The target was a YfcL family protein from Alteromonadaceae, possibly a single domain of it: MLPPAAAPQSVVEKIAKIESALDDVVNHGSDDELFIASYLQGHFAVEARQLEMQENATITLLDEKMQESLQQAFANNELEGDDAARVSALWAKLMSESR

The starting binder was a nanobody of 123 residues, numbered sequentially along the chain: QVQLQESGGGLVQPGGSLRLSCAASGDIIEIHMAGWYRQAPGHQRELVAVKLNEEKELYTESVKGRFTISRDNARKMVYLQMNSLKPEDTAVYYCNAMAFVREGGLVRLGQYWGQGTQVTVSS

Folding the sequences together gives this model.
Amino acid sequence: MLPPAAAPQSVVEKIAKIESALDDVVNHGSDDELFIASYLQGHFAVEARQLEMQENATITLLDEKMQESLQQAFANNELEGDDAARVSALWAKLMSESR
Amino acid sequence: QVQLQESGGGLVQPGGSLRLSCAASGDIIEIHMAGWYRQAPGHQRELVAVKLNEEKELYTESVKGRFTISRDNARKMVYLQMNSLKPEDTAVYYCNAMAFVREGGLVRLGQYWGQGTQVTVSS
Repeated sequence: MLPPAAAPQSVVEKIAKIESALDDVVNHGSDDELFIASYLQGHFAVEARQLEMQENATITLLDEKMQESLQQAFANNELEGDDAARVSALWAKLMSESR
Repeated sequence: QVQLQESGGGLVQPGGSLRLSCAASGDIIEIHMAGWYRQAPGHQRELVAVKLNEEKELYTESVKGRFTISRDNARKMVYLQMNSLKPEDTAVYYCNAMAFVREGGLVRLGQYWGQGTQVTVSS
């Protein structure tokens, strides 16, 4: 139903894998993981949707946009306690796992 | 321009019930997740309940079985039904939502808080 993405297929495939991993954690993860994964999922949805429409998209650009989005949110004190560190750790894990 | 407005707080005896409501208004495309936090004097604000999507919600351990979160996506409302209230539930309760909003022709993810509503459980 969606039009083809403008981004390179390798980037589209990486986005799809990350989406699937996040969905799995939200639907099947432990209670400790659910809030963190859902928070990250919201940020990812915005950045991934925008990137898919860019012919020059790269995995590096995805990471840069995500880091910018998360750091901006952290600077606004959106999260409490260790949650910001846990969100960053989950993102790093997802980036390393999608080989 | 997005605003959250709580209602339903008040004074209740131990064992009693209250229902909190939170109305979200403004230029919201879609609420991603929404919930309730509380803060008692001298304590950090803590998560009470969050509705992650239509099928999933989380509760802090001390309220499981007693509190129920729900939401009405069409009306952009979030609710917290609080039963079997205890003195330790006394706090200011805040509504929180993460929502996709339109800003300057772009979609952004925003996080919004209500002003809080006092819940006091005392005999």

The site was mostly helical. It ran from target Val26, Asn27 and Asp31, across the largely nonpolar patch of Leu34, Phe35 and Tyr39, to Gly42, His43, Ala45 and Val46, with Glu78 in a nearby loop. All structures and outcomes here are computational predictions, and none has been measured by experiment. Each variant was compared with the parent, the best design up to that point.

The first variant combined His32Asn in CDR1 with Phe100Ile in CDR3. His32 had hydrogen-bonded to the backbone of target Ser38 and lain against Gly42, while Phe100 covered target Gly42, Ala45 and Val46. This variant was expected to be a weaker binder, and it had no reliable pose. Glycine and alanine leave room for a ring to lie close to a helix, so losing both rings may have left that surface poorly covered.

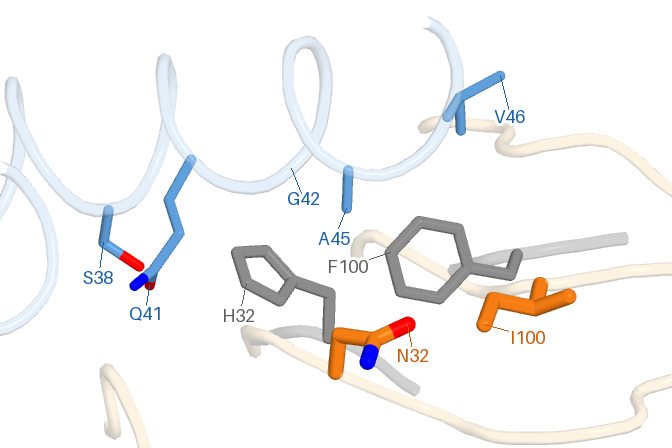
His32Asn and Phe100Ile overlaid on the parent's pose near target Ser38, Gly42 and Val46, with old side chains gray, new ones orange and target residues blue. Each close-up shows one of several predicted models, with close polar atoms joined by dashes; the discussion ignores those that don't recur across predictions.

Asn53Leu and Lys56Arg both lay in CDR2. Asn53 had only grazed target Val26, whereas Lys56 rested on target Asn27 and hydrogen-bonded to its backbone. The pair was expected to make a weaker binder. The model could not place it with confidence. Arginine keeps the positive charge, but its broad tip may not have fitted where lysine did, and the leucine could equally have been responsible.

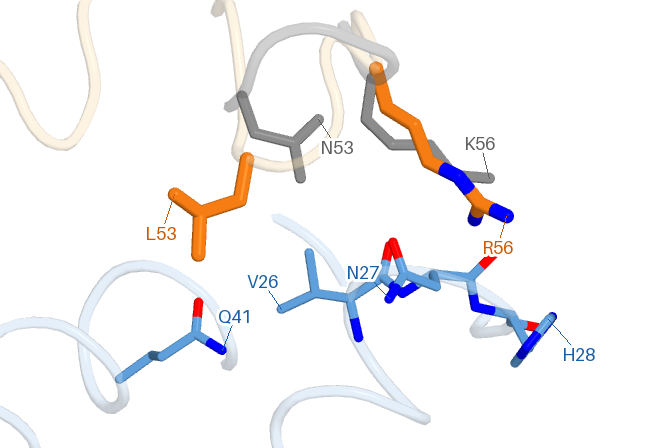
Asn53Leu and Lys56Arg overlaid on the parent's pose near target Val26 and Asn27.

Lys56Trp and Phe100Thr replaced the side chains that met target Asn27 at one end of the site and Gly42, Ala45 and Val46 at the other. Again the expectation was a weaker binder, with no dependable pose. Tryptophan lacks lysine's flexible reach and threonine offers little nonpolar surface, so either end could have suffered.

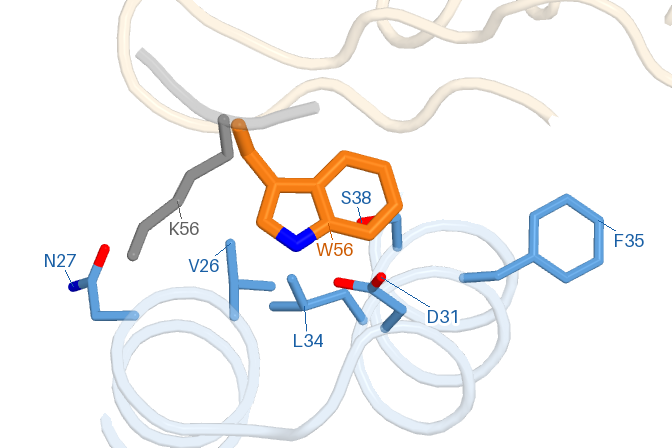
Lys56Trp near target Val26, Asn27 and Leu34.

Leu52Ile changed a CDR2 residue that packed against target Leu34 and Phe35. The variant was expected to be a much stronger binder and became the parent. Ile52 met target Leu34 and Ser38, and binder His32 gained a hydrogen bond to the Ser38 side chain. Isoleucine is as large as leucine but branches nearer the backbone, and this change of shape probably let the neighboring surfaces settle together more closely.

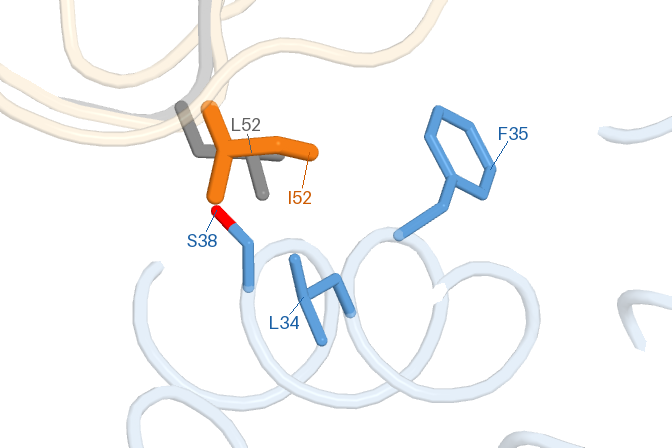
Leu52Ile beside target Leu34, Phe35 and Ser38.

Val107Ala and Arg108Lys lay at the edge of the interface in CDR3. Both original residues brushed target Val46, and Val107 also brushed target Gln50. A much weaker binder was expected. The new residues kept the same faint contacts, which therefore did not explain the loss. An effect on the shape of the loop was one possibility.

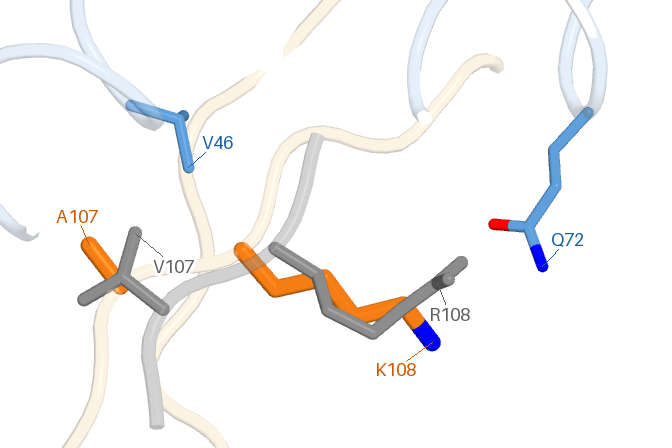
Val107Ala and Arg108Lys near target Val46 and Gln72.

Leu109Phe enlarged a CDR3 side chain that rested on target Gly42 and His43. This variant was expected to be a far weaker binder. Phe109 kept those contacts and reached target Val46, but binder His32 lost its hydrogen bonds to the Ser38 side chain and Gly42 backbone, along with its packing on Gln41. In this parent, the ring may have gained surface at the expense of the fit nearby.

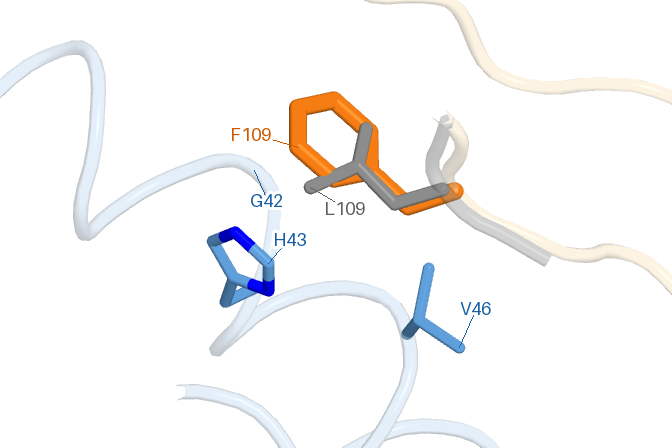
Leu109Phe beside target Gly42, His43 and Val46.

Met98His and Phe100Ser altered CDR3 where Met98 lay against target Tyr39 and Phe100 against target Gly42, Ala45 and Val46. Together they were expected to give a much weaker binder. No trustworthy pose emerged. Both replacements put polar groups where nonpolar side chains had packed, which probably reduced the benefit of burying this surface.

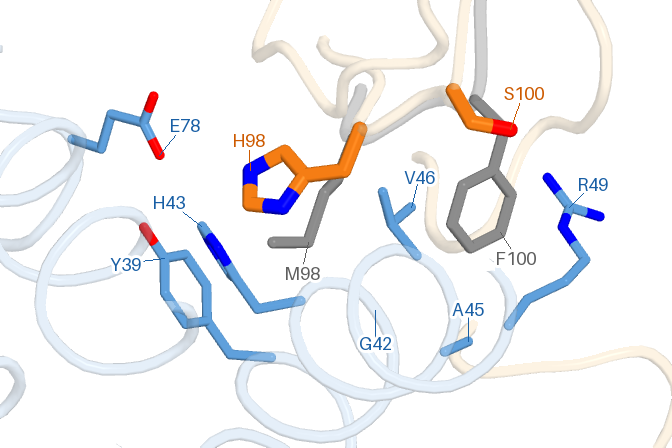
Met98His and Phe100Ser near target Tyr39, Gly42, Ala45 and Val46.

His32Arg and Met33Thr changed adjacent CDR1 residues. In the parent, His32 hydrogen-bonded to target Ser38 and Gly42 and touched Gln41, while Met33 spanned target Phe35, Ser38 and Tyr39. The variant was expected to be a considerably weaker binder, and its position on the target was uncertain. Arginine may have been too long to reproduce the histidine's bonds, and threonine too short to fill the methionine's place.

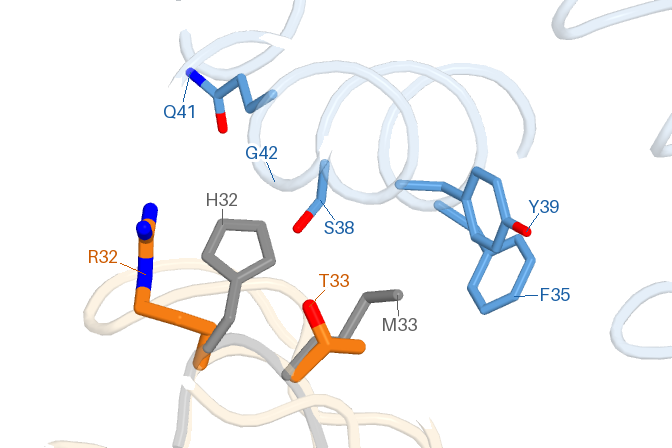
His32Arg and Met33Thr overlaid on the parent's pose near target Phe35, Ser38, Tyr39 and Gly42.

Glu57Ala in CDR2 was paired with Gln111Asn in CDR3. Glu57 had no consistent contact with the target, and Gln111 packed against target Glu78. Expected to be a stronger binder, this variant became the parent. Ala57 also stayed clear of the target, while Asn111 kept the packing and added a hydrogen bond to Glu78. The shorter amide may have been better placed, although removing a negative charge near an acidic target could also have helped.

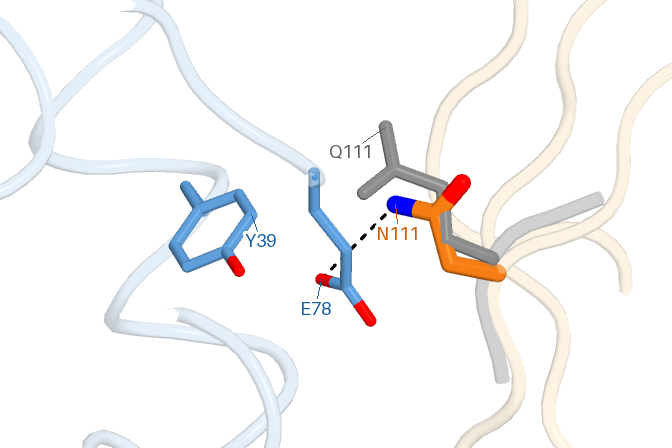
Gln111Asn near target Tyr39 and Glu78.

His32Gly and Lys56Val shortened two hydrogen-bonding residues. His32 had bonded to target Ser38 and Gly42, and Lys56 had bonded to the backbone of target Asn27 while lying along Val26 and Leu34. The result was expected to be a much weaker binder. It lacked a well-defined pose, plausibly because neither glycine nor valine can supply a side-chain hydrogen bond.

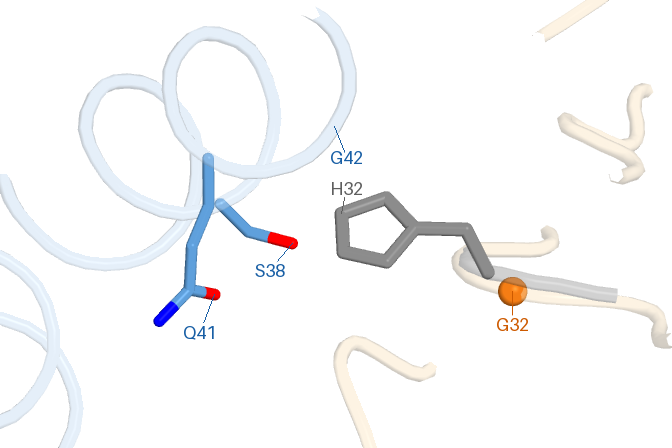
His32Gly overlaid on the parent's pose near target Ser38, Gln41 and Gly42.

Asn111Asp changed the residue that packed against target Glu78 and hydrogen-bonded to it. A far weaker binder was expected from this single replacement. Asp111 made no lasting contact, and the nanobody shifted on the target. Aspartate has nearly the shape of asparagine, but it exchanges a hydrogen-bond donor for a negative charge, which Glu78 probably repelled.

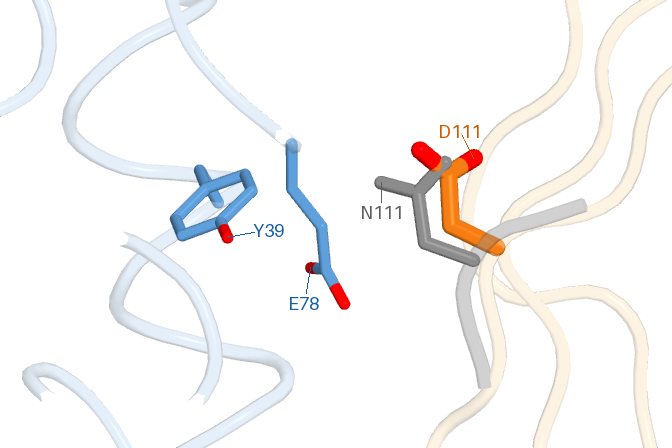
Asn111Asp near target Tyr39 and Glu78.

Met98Phe and Leu109Phe introduced aromatic rings into CDR3, where Met98 had touched target Tyr39 and Leu109 had touched target Gly42 and His43. This variant was expected to be a stronger binder, and both replacements were carried forward. Phe98 reached target Phe35 as well as Tyr39, and Phe109 kept the leucine's contacts, although binder His32 lost touch with target Gln41 and Gly42. The added aromatic packing may have outweighed that loss. Leu109Phe had fared poorly alone in an earlier parent, so its effect apparently depended on its surroundings, and Met98Phe was never tried separately.

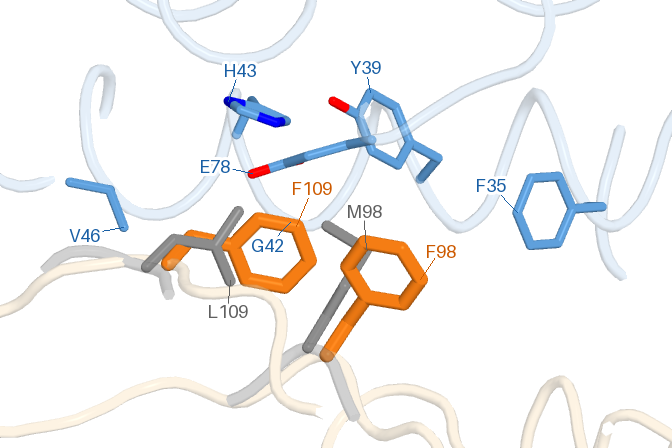
Met98Phe and Leu109Phe near target Phe35, Tyr39, Gly42 and His43.

Met33Arg and Arg108His affected one central and one peripheral residue. Met33 packed on target Phe35, Ser38 and Tyr39, whereas Arg108 only skimmed target Val46. The combination was expected to be a much weaker binder. The pose moved, Arg33 hardly reached the methionine's partners, and His108 had no stable contact. Binder His32 also lost its bond to the Ser38 side chain, and Ile52 lost the contact it had by then made with Phe35. A charge on the aromatic patch was a likely cause, though the replacements were not separated.

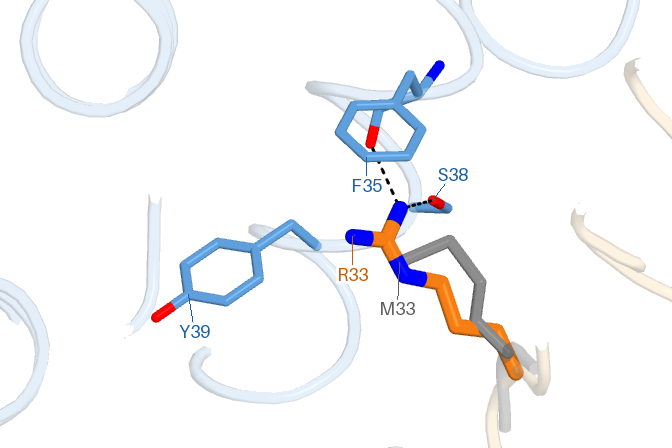
Met33Arg near target Phe35, Ser38 and Tyr39.

Phe98Glu put an acid in place of the ring that lay against target Phe35 and Tyr39. The variant was expected to be a substantially weaker binder. Glu98 still touched Tyr39 but no longer reached Phe35. Besides the lost packing, there was probably a cost in drawing a carboxylate out of water onto an aromatic surface near target Glu78.

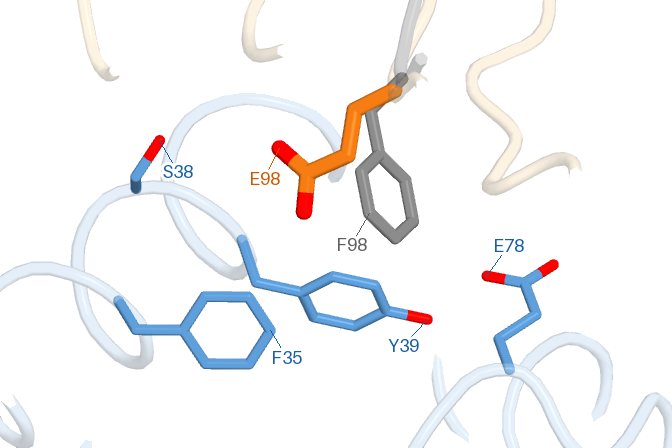
Phe98Glu near target Phe35, Tyr39 and Glu78.

Phe100Arg came with Val107Leu. Phe100 had covered target Gly42, Ala45 and Val46, and Val107 had lightly touched target Val46 and Gln50. These replacements were expected to yield a much weaker binder. Arg100 retained only Val46, while the backbone of Leu107 hydrogen-bonded to Gln50. Binder His32, Val50 and Ile52 gained contacts with target Gly42, Phe35 and Ser38, respectively. These gains apparently did not make up for the missing ring, although the leucine may have carried a cost of its own.

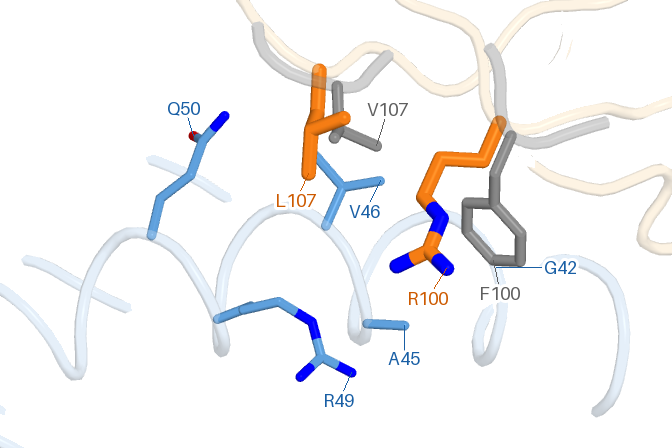
Phe100Arg and Val107Leu near target Gly42, Ala45, Val46 and Gln50.

His32Tyr was also combined with Val107Leu. His32 had hydrogen-bonded to both the backbone and the side chain of target Ser38, and Val107 lay loosely beside target Val46 and Gln50. The expectation was a far weaker binder. Tyr32 lost the Ser38 bonds and packed on target Gln41, Gly42 and Ala45, while Leu107 packed on Gln50. Binder Phe100 left Gly42 and Ala45 and met target Arg49, suggesting that the tyrosine had crowded it out. A contribution from Leu107 could not be excluded.

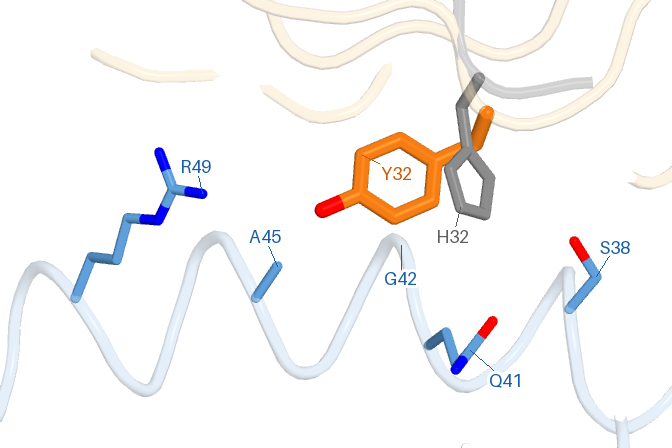
His32Tyr near target Ser38, Gln41, Gly42 and Ala45.

Leu58Trp in CDR2 accompanied Phe109Tyr in CDR3. Leu58 had packed on target Asp31 and Leu34, and Phe109 on target Gly42 and His43. This variant was expected to be a much weaker binder. Trp58 kept only Asp31, and Tyr109 kept the phenylalanine's contacts. Binder His32 packed against target Ser38 but lost the bond to its backbone. Either the bulky indole or the added hydroxyl may have disturbed a close fit.

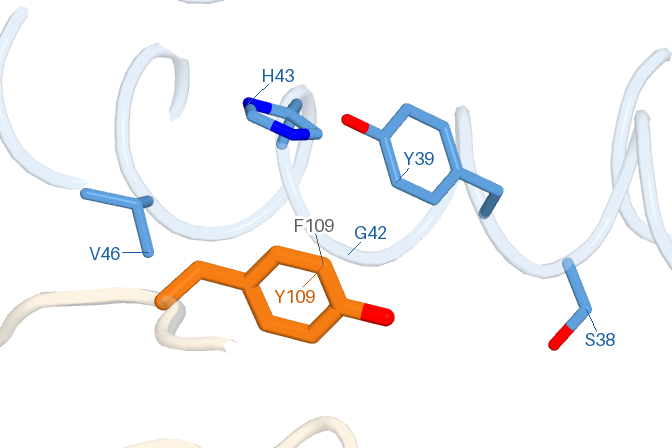
Phe109Tyr near target Ser38, Tyr39, Gly42 and His43.

The best design overall carried Leu52Ile, Glu57Ala, Met98Phe, Leu109Phe and Gln111Asn. Its interface was modeled with confidence, and it was expected to be a much stronger binder than the starting nanobody.

Its sequence was: QVQLQESGGGLVQPGGSLRLSCAASGDIIEIHMAGWYRQAPGHQRELVAVKINEEKALYTESVKGRFTISRDNARKMVYLQMNSLKPEDTAVYYCNAFAFVREGGLVRFGNYWGQGTQVTVSS

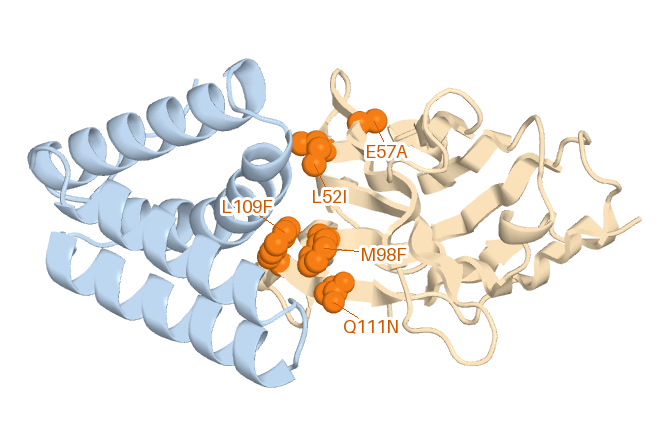
The final complex, with the target pale blue, the binder pale orange and the side chains that differ from the start shown as orange spheres.

The predictions favored a nonpolar core fitted closely to the target's helical surface. On the binder, this meant Ile52 against target Leu34 and Phe35, Leu58 against Asp31 and Leu34, and Met33 and Phe98 against Phe35 and Tyr39. Binder Phe100 covered target Gly42, Ala45 and Val46, and Phe109 covered Gly42 and His43, though the latter ring was favored only in a design that also had Phe98.

Around this core, the predictions favored well-placed polar groups: binder His32 bonding to target Ser38, Lys56 reaching the backbone of target Asn27, and a neutral amide at binder position 111 beside target Glu78. In the final model, Asn111 packed there without its earlier hydrogen bond.

The clearest things to avoid were acids at binder positions 98 and 111, each predicted to weaken binding greatly on its own. Variants that replaced binder His32, Met33, Lys56, Leu58 or Phe100, or altered positions 107 and 108, were also disfavored, but each carried a second replacement, so the evidence for those positions was less direct.